# Substitutions in an antibody Fv against an HxlR-type protein

The target is an HTH hxlR-type domain-containing protein from Bacteroidota, possibly just one domain of it.

Target sequence: MKTKQQAIIEKICPLEFAVNTISGKWKIPIIWRINEGEKRPSEMLRGIVSVDRRVLNQQLKELEGDGILSKKSFNELPPRVEYTLTPLGEKLVEVLWKLNAWGELLMEEKANN

Starting Fv: VH: QVQLQESGPGLVKPSETLSLTCTVSGFSGYFDSDHWVRQAPGKGLEWLGVIRDSGKTNYNTPFTSRLTISVDTSKNQFSLKLSSVTAADTAVYYCARWVSGGLLHWGQGTLVTVSS VL: EIVLTQSPDFQSVTPKEKVTITCRASQSVTIYVHWYQQKPDQSPKLLIKHADILVSGIPSRFSGSGSGTDFTLTINSLEAEDAATYYCQQHYRGTSTFGQGTKLEIK

Backbone model:
Amino acid sequence: MKTKQQAIIEKICPLEFAVNTISGKWKIPIIWRINEGEKRPSEMLRGIVSVDRRVLNQQLKELEGDGILSKKSFNELPPRVEYTLTPLGEKLVEVLWKLNAWGELLMEEKANN
Amino acid sequence: QVQLQESGPGLVKPSETLSLTCTVSGFSGYFDSDHWVRQAPGKGLEWLGVIRDSGKTNYNTPFTSRLTISVDTSKNQFSLKLSSVTAADTAVYYCARWVSGGLLHWGQGTLVTVSS
Amino acid sequence: EIVLTQSPDFQSVTPKEKVTITCRASQSVTIYVHWYQQKPDQSPKLLIKHADILVSGIPSRFSGSGSGTDFTLTINSLEAEDAATYYCQQHYRGTSTFGQGTKLEIK
């Protein structure tokens, strides 16, 4: 993963940087579920087919480290953590809804072949 | 063609539990969640609650003590139970499916009357 | 908790006119307002999602706009079949409310 400073030195365009940040199989599904109110990893594990706990936790860490999510820990037994969208993450989701609308068009085109 | 069908008793006595089932047929592909919405005669739409495939539910605040929404994925069904009903719960009850930002698919609605 | 107030409650309109319906949220819902049409004795029909995204199959004379607390549904050239009651809905952070509805009738 390239740091922000490395991306500036290599003159990577902002669009390319954004796509790389949210790339992979799991980032979009996780963001979607948090946006709909699934804040706990256990809720996401039940809803996202084929992801395991170790992979999910790594994805959540990456999203937190990129400033898209914030994490809140509660002193309970067993320990409980919750994730929410940051202001930057909320702006990202607004863009993703536009991309989703384009995706719907693309899917319609393929259904009509 | 996608169809949602509400089923259950159309008449429920006060203080009893209103129970409805929504059966989904003809649907394939992605969806987000399943919702219940009601509409009293001559009135507007009132959102009751939602269930996701994770089993997570959220209910409209006035209904949190009386409402249970559940899902049976093996039967493509989700259900509503509203306890301790009164005449104020008389309404047309709709089930609806949320797909990519809205309630895209609706049942035809079923009138439930609460009367002695 | 979030209250949506529509305006007007009722409007009698002439075909081919432009119609504007507003929806005001009691607190910010960012873009998460959706619009529905309901004709007598029918289920609601989704028209617009996320403030301004037209649903596939809905005529292009319908459009939406807004963000935050103030949202608008526009019908640019009203047709007779557009006589209906229109509802805005917010679905922000997992819960939802509807506006009280706006009834459009044809003159």
């Amino acid at each position: 993963m390239k740091t922000k400073q490395q991306a500036i030195i290599e003159k990577i365009c902002p669009l390319e940087f954004a796509v790389n940040t949210i790339s992979g199989k799991w980032k979009i599904p996780i963001i979607w579920r948090i946006n709909e109110g699934e804040k706990r990893p256990s809720e996401m594990l039940r809803g996202i087919v084929s992801v395991d706990r170790r992979v999910l936790n790594q994805q959540l860490k990456e999203l937190e480290g990129d400033g898209i999510l914030s994490k809140k820990s509660f002193n309970e037994l067993p320990p409980r953590v919750e994730y929410t969208l940051t202001p930057l993450g909320e702006k990202l989701v607004e863009v993703l809804w536009k991309l989703n609308a384009w995706g719907e068009l693309l899917m319609e085109e393929k259904a009509n072949n | 063609q996608v169809q949602l069908q509400e089923s259950g008793p159309g008449l429920v006595k006060p203080s009893e539990t209103l129970s409805l089932t929504c059966t989904v047929s003809g649907f394939s592909g992605y969806f987000d969640s399943d919702h219940w919405v009601r509409q009293a005669p001559g009135k507007g739409l009132e959102w009751l609650g939602v269930i996701r495939d994770s089993g997570k539910t959220n209910y409209n605040t006035p209904f949190t003590s009386r409402l249970t929404i559940s899902v049976d994925t093996s039967k493509n069904q989700f259900s509503l139970k509203l306890s301790s009903v009164t005449a104020a719960d008389t309404a047309v009850y709709y089930c609806a499916r949320w797909v990519s930002g809205g309630l895209l698919h609706w049942g035809q609605g079923t009138l439930v009357t609460v009367s002695s | 908790e979030i209250v949506l107030t529509q305006s007007p409650d009722f409007q009698s309109v002439t075909p081919k006119e432009k119609v504007t319906i507003t929806c005001r949220a009691s607190q910010s819902v960012t873009i998460y307002v959706h619009w529905y049409q309901q004709k007598p004795d029918q289920s609601p029909k989704l028209l617009i999602k996320h403030a301004d995204i037209l649903v596939s199959g809905i005529p292009s004379r319908f459009s939406g706009s807004g963000s935050g607390t103030d949202f608008t549904l526009t019908i640019n050239s009203l047709e007779a079949e557009d006589a209906a009651t229109y509802y805005c809905q917010q679905h922000y952070r997992g819960t939802s409310t509807f506006g009280q509805g706006t009834k459009l009738e044809i003159k």

The site is mostly helical and rich in glutamate. The antibody's CDR-H2 loop meets target Arg33, Glu36, Glu38 and Glu43, while the light chain lies along the target helix carrying Glu90, Trp97 and Glu104.

Antibody residues are labelled heavy or light, and all others belong to the target. Numbering runs sequentially along each chain. Each mutant is built on and compared with the template, the best design so far. All structures and binding effects are computed, not measured, and may be mistaken.

## Heavy G101L, light Y32V and light K49R

Heavy Gly101 in CDR-H3 grazes target Trp97. Light Tyr32 in CDR-L1 rests against that ring and hydrogen-bonds to Asn35, while light Lys49 in the framework forms a salt bridge with Glu104. Together, the substitutions leave predicted binding about unchanged, so the starting Fv remains the template.

Heavy Leu101 contacts target Trp32, Trp97 and Asn100, light Val32 keeps only the Trp97 contact, and light Arg49 preserves the bridge. Gains and losses may cancel.

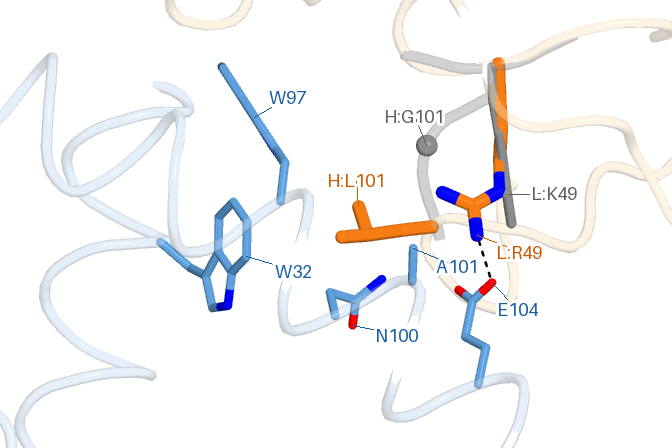
Heavy G101L and light K49R near target Trp32, Trp97 and Glu104, with old side chains gray, new ones orange and target residues blue. Throughout, dashed lines are the polar contacts of just the one model drawn; some don't hold up in repeat predictions, and the text doesn't count them.

## Heavy W98Q

Heavy Trp98 in CDR-H3 has no stable contact with the target. Following W98Q, the Fv is predicted to bind much more strongly, and this mutant becomes the template.

Heavy Gln98 hydrogen-bonds to target Glu36, and further bonds link heavy Ser100 to Asn100 and light Tyr32 to Trp97. A slim amide donating a hydrogen bond probably suits this acidic spot better than a bulky indole.

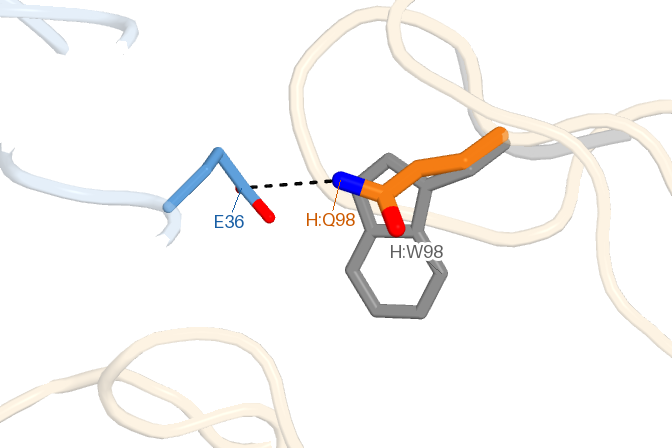
Heavy W98Q beside target Glu36.

## Heavy S54E

Heavy Ser54 in CDR-H2 hydrogen-bonds to target Glu38 and, through its backbone, to Arg46. S54E weakens predicted binding and is dropped.

The glutamate pairs with Arg33 and touches Gly47, but sits near negatively charged Glu38, and heavy Asp53 loses its own Arg33 bridge. The substitution seems to trade one salt bridge for another while adding repulsion.

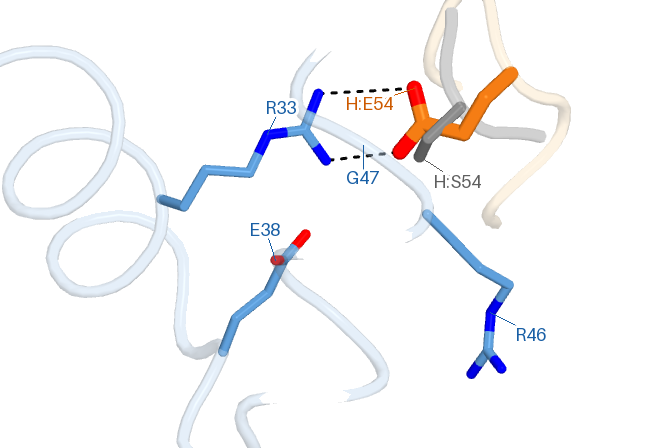
Heavy S54E among target Arg33, Glu38, Arg46 and Gly47.

## Heavy S100R, light T30H and light H50M

Heavy Ser100 in CDR-H3 hydrogen-bonds to target Asn100 and Glu104. Light Thr30 in CDR-L1 skims Glu90 and Glu94, and light His50 in CDR-L2 leans on Trp97. Following these substitutions, modelled binding is reduced, and the template stays.

Heavy Arg100 lies against Glu104 and Met107, light His30 bonds to Glu90, and light Met50 still meets Trp97. Losing the serine's hydrogen bonds may matter, though the three effects cannot be separated.

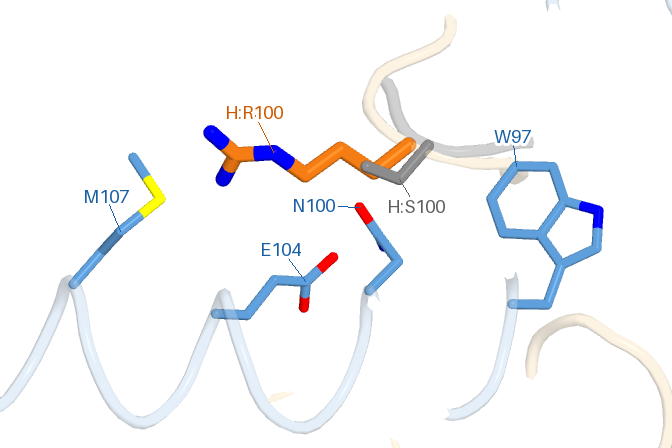
Heavy S100R with target Trp97, Asn100, Glu104 and Met107.

## Light G94L

Light Gly94 in CDR-L3 only brushes target Asn35 and Glu36. G94L is predicted to weaken binding and is not kept.

The leucine touches Gly37, but light His91 loses its hydrogen bond to Glu36, and light Tyr32 loses those to Asn35 and Trp97. Added bulk may shift the neighbouring loops.

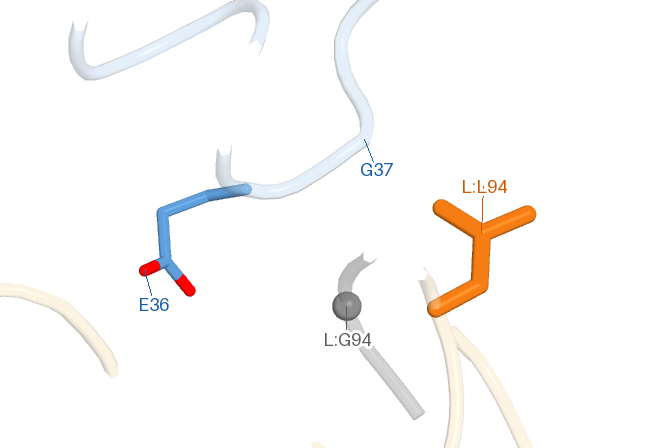
Light G94L beside target Glu36 and Gly37.

## Light G94R

The same glycine, at the edge of target Asn35 and Glu36, now becomes arginine. Following G94R, the Fv is expected to bind more weakly, so glycine stays.

Light Arg94 approaches positively charged Lys39, and light Tyr32 again loses its hydrogen bonds. Since both a hydrophobic and a charged replacement fare worse, this position probably needs glycine's small size or backbone freedom.

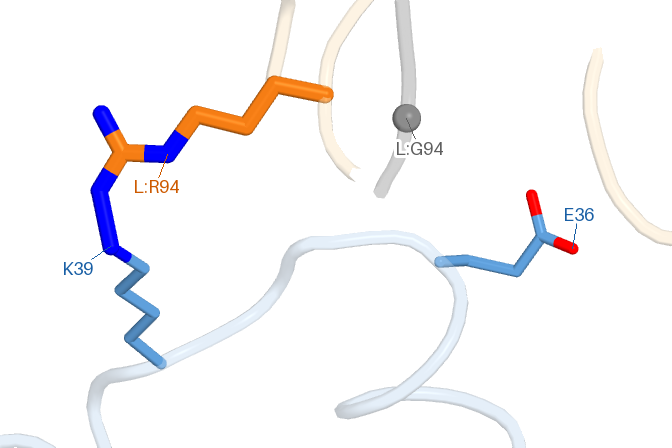
Light G94R with target Glu36 and Lys39.

## Heavy K56R, heavy G101V and light I31W

Heavy Lys56 in CDR-H2 lies across target Gly37 and Glu38 and forms a salt bridge with Glu43. Heavy Gly101 grazes Trp97, and light Ile31 in CDR-L1 contacts Glu94. Following these substitutions, predicted binding is sharply reduced, and none is kept.

The mutant cannot be placed reliably on the target, so no contacts explain the result. All three residues grow, making crowding one possibility.

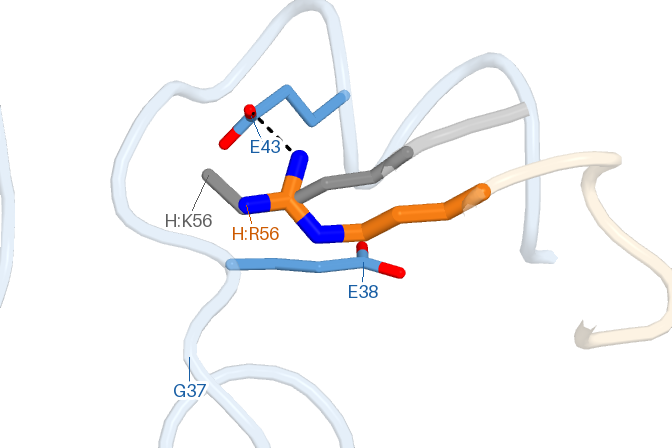
Heavy K56R with target Gly37, Glu38 and Glu43.

## Heavy N58R, light K49R and light R93L

Heavy Asn58 in CDR-H2 scarcely reaches target Glu36. Light Lys49 pairs with Glu104, and light Arg93 in CDR-L3 with Glu90. This combination leaves computed binding roughly unchanged, and the template stands.

Heavy Arg58 remains peripheral, and light Arg49 keeps its bridge. Light Leu93 gives up Glu90 for Gly37, while heavy Ser54 loses its Glu38 bond. Either those polar contacts are dispensable or new packing compensates.

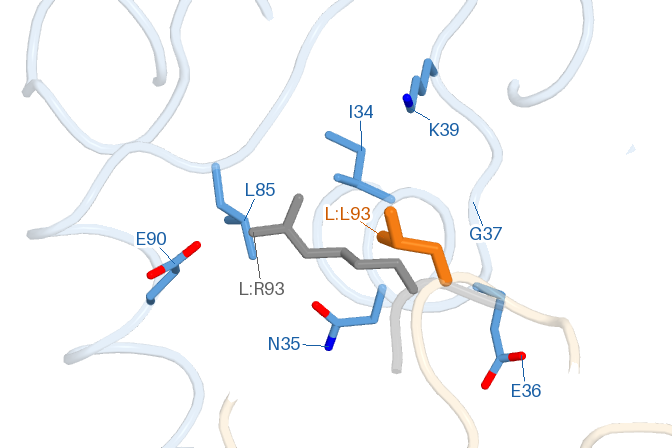
Light R93L with nearby target residues, including Gly37, Leu85 and Glu90.

## Heavy D53Q, heavy K56N and light H91N

Heavy Asp53 in CDR-H2 pairs with target Arg33 but sits near like-charged Glu38. Heavy Lys56 pairs with Glu43, and light His91 in CDR-L3 hydrogen-bonds to Glu36. Following these substitutions, the Fv is predicted to bind about as strongly as before, so they are not adopted.

Heavy Gln53 makes only glancing contacts, heavy Asn56 hydrogen-bonds to Glu43, and light Asn91 has no steady partner. Reduced repulsion near Glu38 may offset the losses.

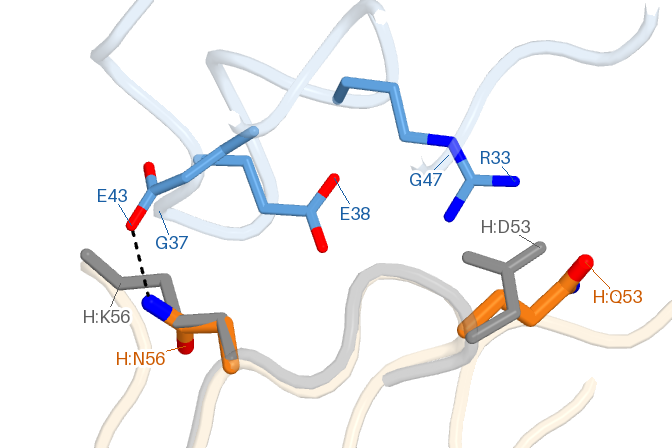
Heavy K56N and D53Q near target Arg33, Glu38 and Glu43.

## Heavy D53G, light T30R and light Y32R

Heavy Asp53 bridges to target Arg33, light Thr30 skims Glu90 and Glu94, and light Tyr32 bonds to Asn35 and Trp97. Following these substitutions, computed binding is reduced, and the template is retained.

Light Arg30 gains a salt bridge with Glu94 but comes close to Lys91. Light Arg32 keeps only the Asn35 bond, and heavy Gly53 loses the Arg33 bridge. That loss, with repulsion from Lys91, may outweigh the new pairing.

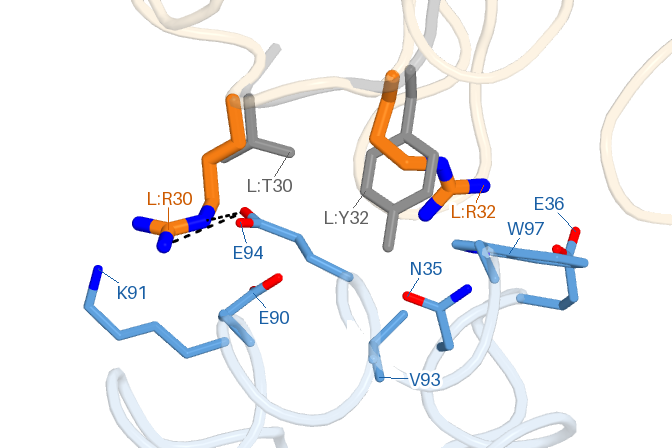
Light Y32R and T30R near target Asn35, Glu90, Lys91, Glu94 and Trp97.

## Light R93K

Light Arg93 forms a salt bridge with target Glu90. R93K leaves predicted binding essentially unchanged, and the template keeps arginine.

Lysine makes the same bridge, suggesting that either long, positive side chain serves here.

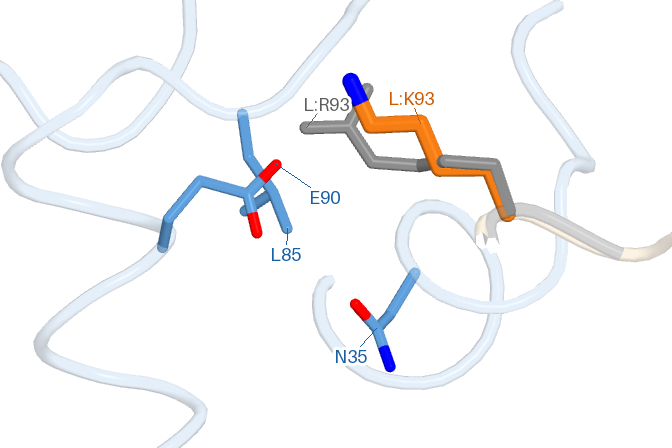
Light R93K with target Asn35, Leu85 and Glu90.

## Heavy D32N, K56S and S100N

Heavy Asp32 in CDR-H1 sits near target Glu36, heavy Lys56 pairs with Glu43, and heavy Ser100 bonds to Asn100 and Glu104. Following these substitutions, the Fv is predicted to bind more strongly, and all three enter the template.

Heavy Asn32 makes no lasting contact but removes a negative charge beside Glu36. Heavy Ser56 hydrogen-bonds to Glu38, heavy Asn100 retains the Glu104 bond, and light Tyr92 gains one to Glu90. Relief of repulsion plausibly helps, but no single substitution can be credited.

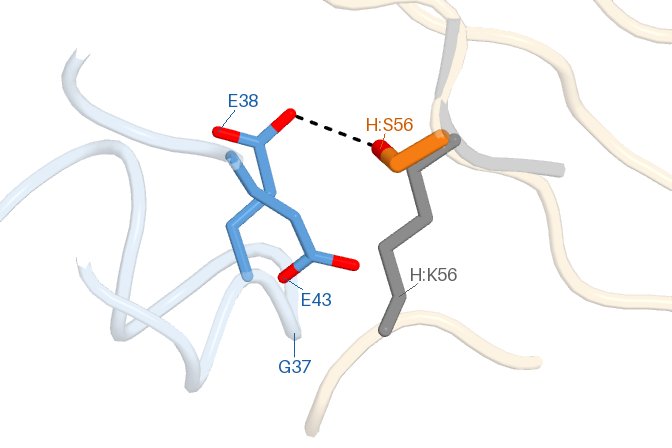
Heavy K56S beside target Gly37, Glu38 and Glu43.

## Light Y32S

Light Tyr32 rests on target Trp97 and hydrogen-bonds to both it and Asn35. Y32S strengthens predicted binding and joins the template.

The serine has no stable target contact. Elsewhere, heavy Arg52 gains a salt bridge with Glu36, and light Thr30 settles against Glu90. Removing the ring may let the Fv seat better, and the tyrosine's bonds appear dispensable. Valine and arginine here came with other substitutions, so neither tests size cleanly.

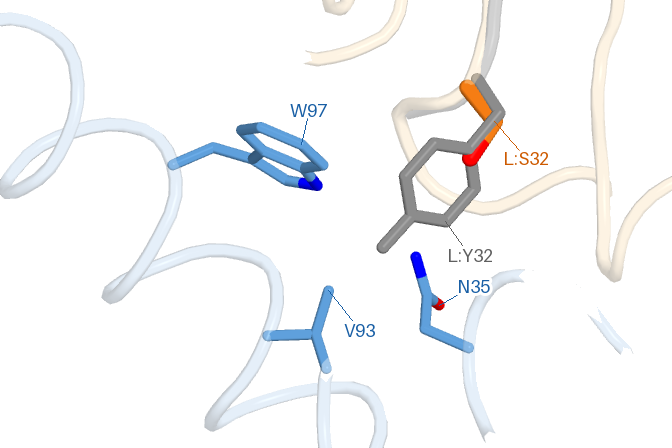
Light Y32S with target Asn35, Val93 and Trp97.

## Light I53M

Light Ile53 in CDR-L2 nestles against target Trp97 and Ala101. Following I53M, modelled binding is largely unaltered, so isoleucine stays.

Methionine keeps Trp97 and exchanges Ala101 for Lys98, apparently a comparable fit for a hydrophobic side chain.

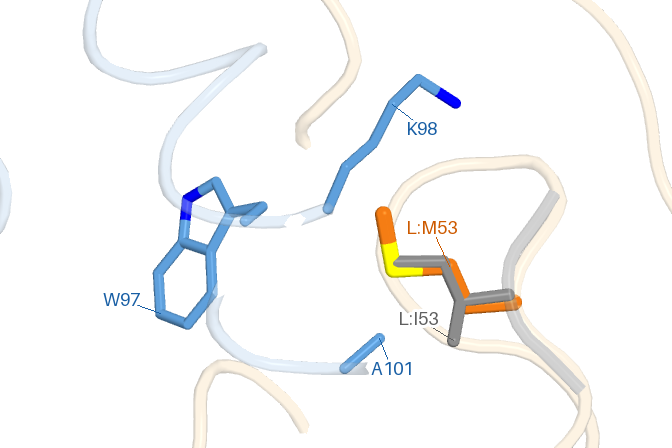
Light I53M near target Trp97, Lys98 and Ala101.

## Light H50F

Light His50 lies against target Trp97. H50F weakens predicted binding and is set aside.

Phenylalanine still meets Trp97, but heavy Arg52 loses its packing and salt bridge with Glu36. The larger, nonpolar ring may shift how the Fv sits. The earlier mutant containing light Met50 is also consistent with a preference for histidine.

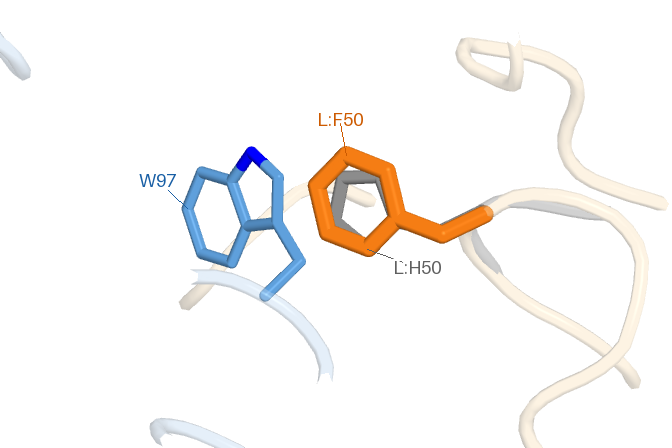
Light H50F beside target Trp97.

## The final template

The best design carries heavy D32N, K56S, W98Q and S100N, plus light Y32S. It is predicted to bind much more strongly than the starting Fv, with a confidently modelled interface.

Final Fv: VH: QVQLQESGPGLVKPSETLSLTCTVSGFSGYFNSDHWVRQAPGKGLEWLGVIRDSGSTNYNTPFTSRLTISVDTSKNQFSLKLSSVTAADTAVYYCARQVNGGLLHWGQGTLVTVSS VL: EIVLTQSPDFQSVTPKEKVTITCRASQSVTISVHWYQQKPDQSPKLLIKHADILVSGIPSRFSGSGSGTDFTLTINSLEAEDAATYYCQQHYRGTSTFGQGTKLEIK

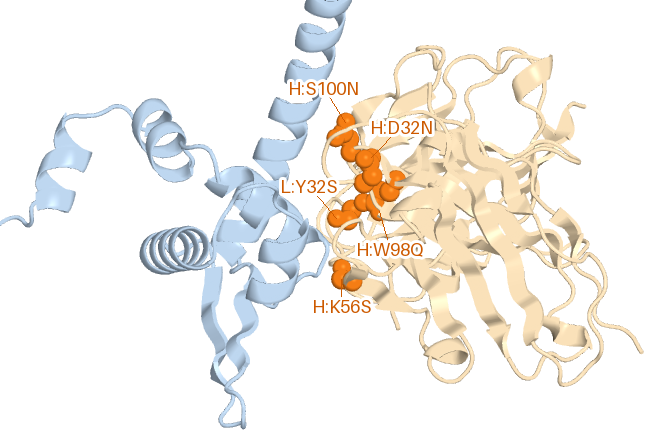
The final complex, with the target pale blue, the Fv pale orange and side chains that differ from the start as orange spheres.

## What this target wants

The predictions favor hydrogen-bond donors around target Glu36 and Glu38. Heavy Gln98, heavy Arg52 and light His91 converge on Glu36, while the small hydroxyl side chains of heavy Ser54 and heavy Ser56 serve Glu38. Nearby, heavy Asp53 pairs with Arg33.

Along the Trp97 helix, they favor histidine at light 50 and a hydrophobic isoleucine or methionine at light 53. Complementary charges flank this patch: light Lys49 meets Glu104, light Asp52 meets Lys98, and arginine or lysine at light 93 meets Glu90. Neutral, polar heavy Asn100 also bonds to Glu104.

Small residues are preferred in two more places, serine at light 32 and glycine at light 94. The predictions argue against extra negative charge near Glu36 and Glu38, and against adding bulk merely to gain a contact, since a local gain can come with losses elsewhere in the interface.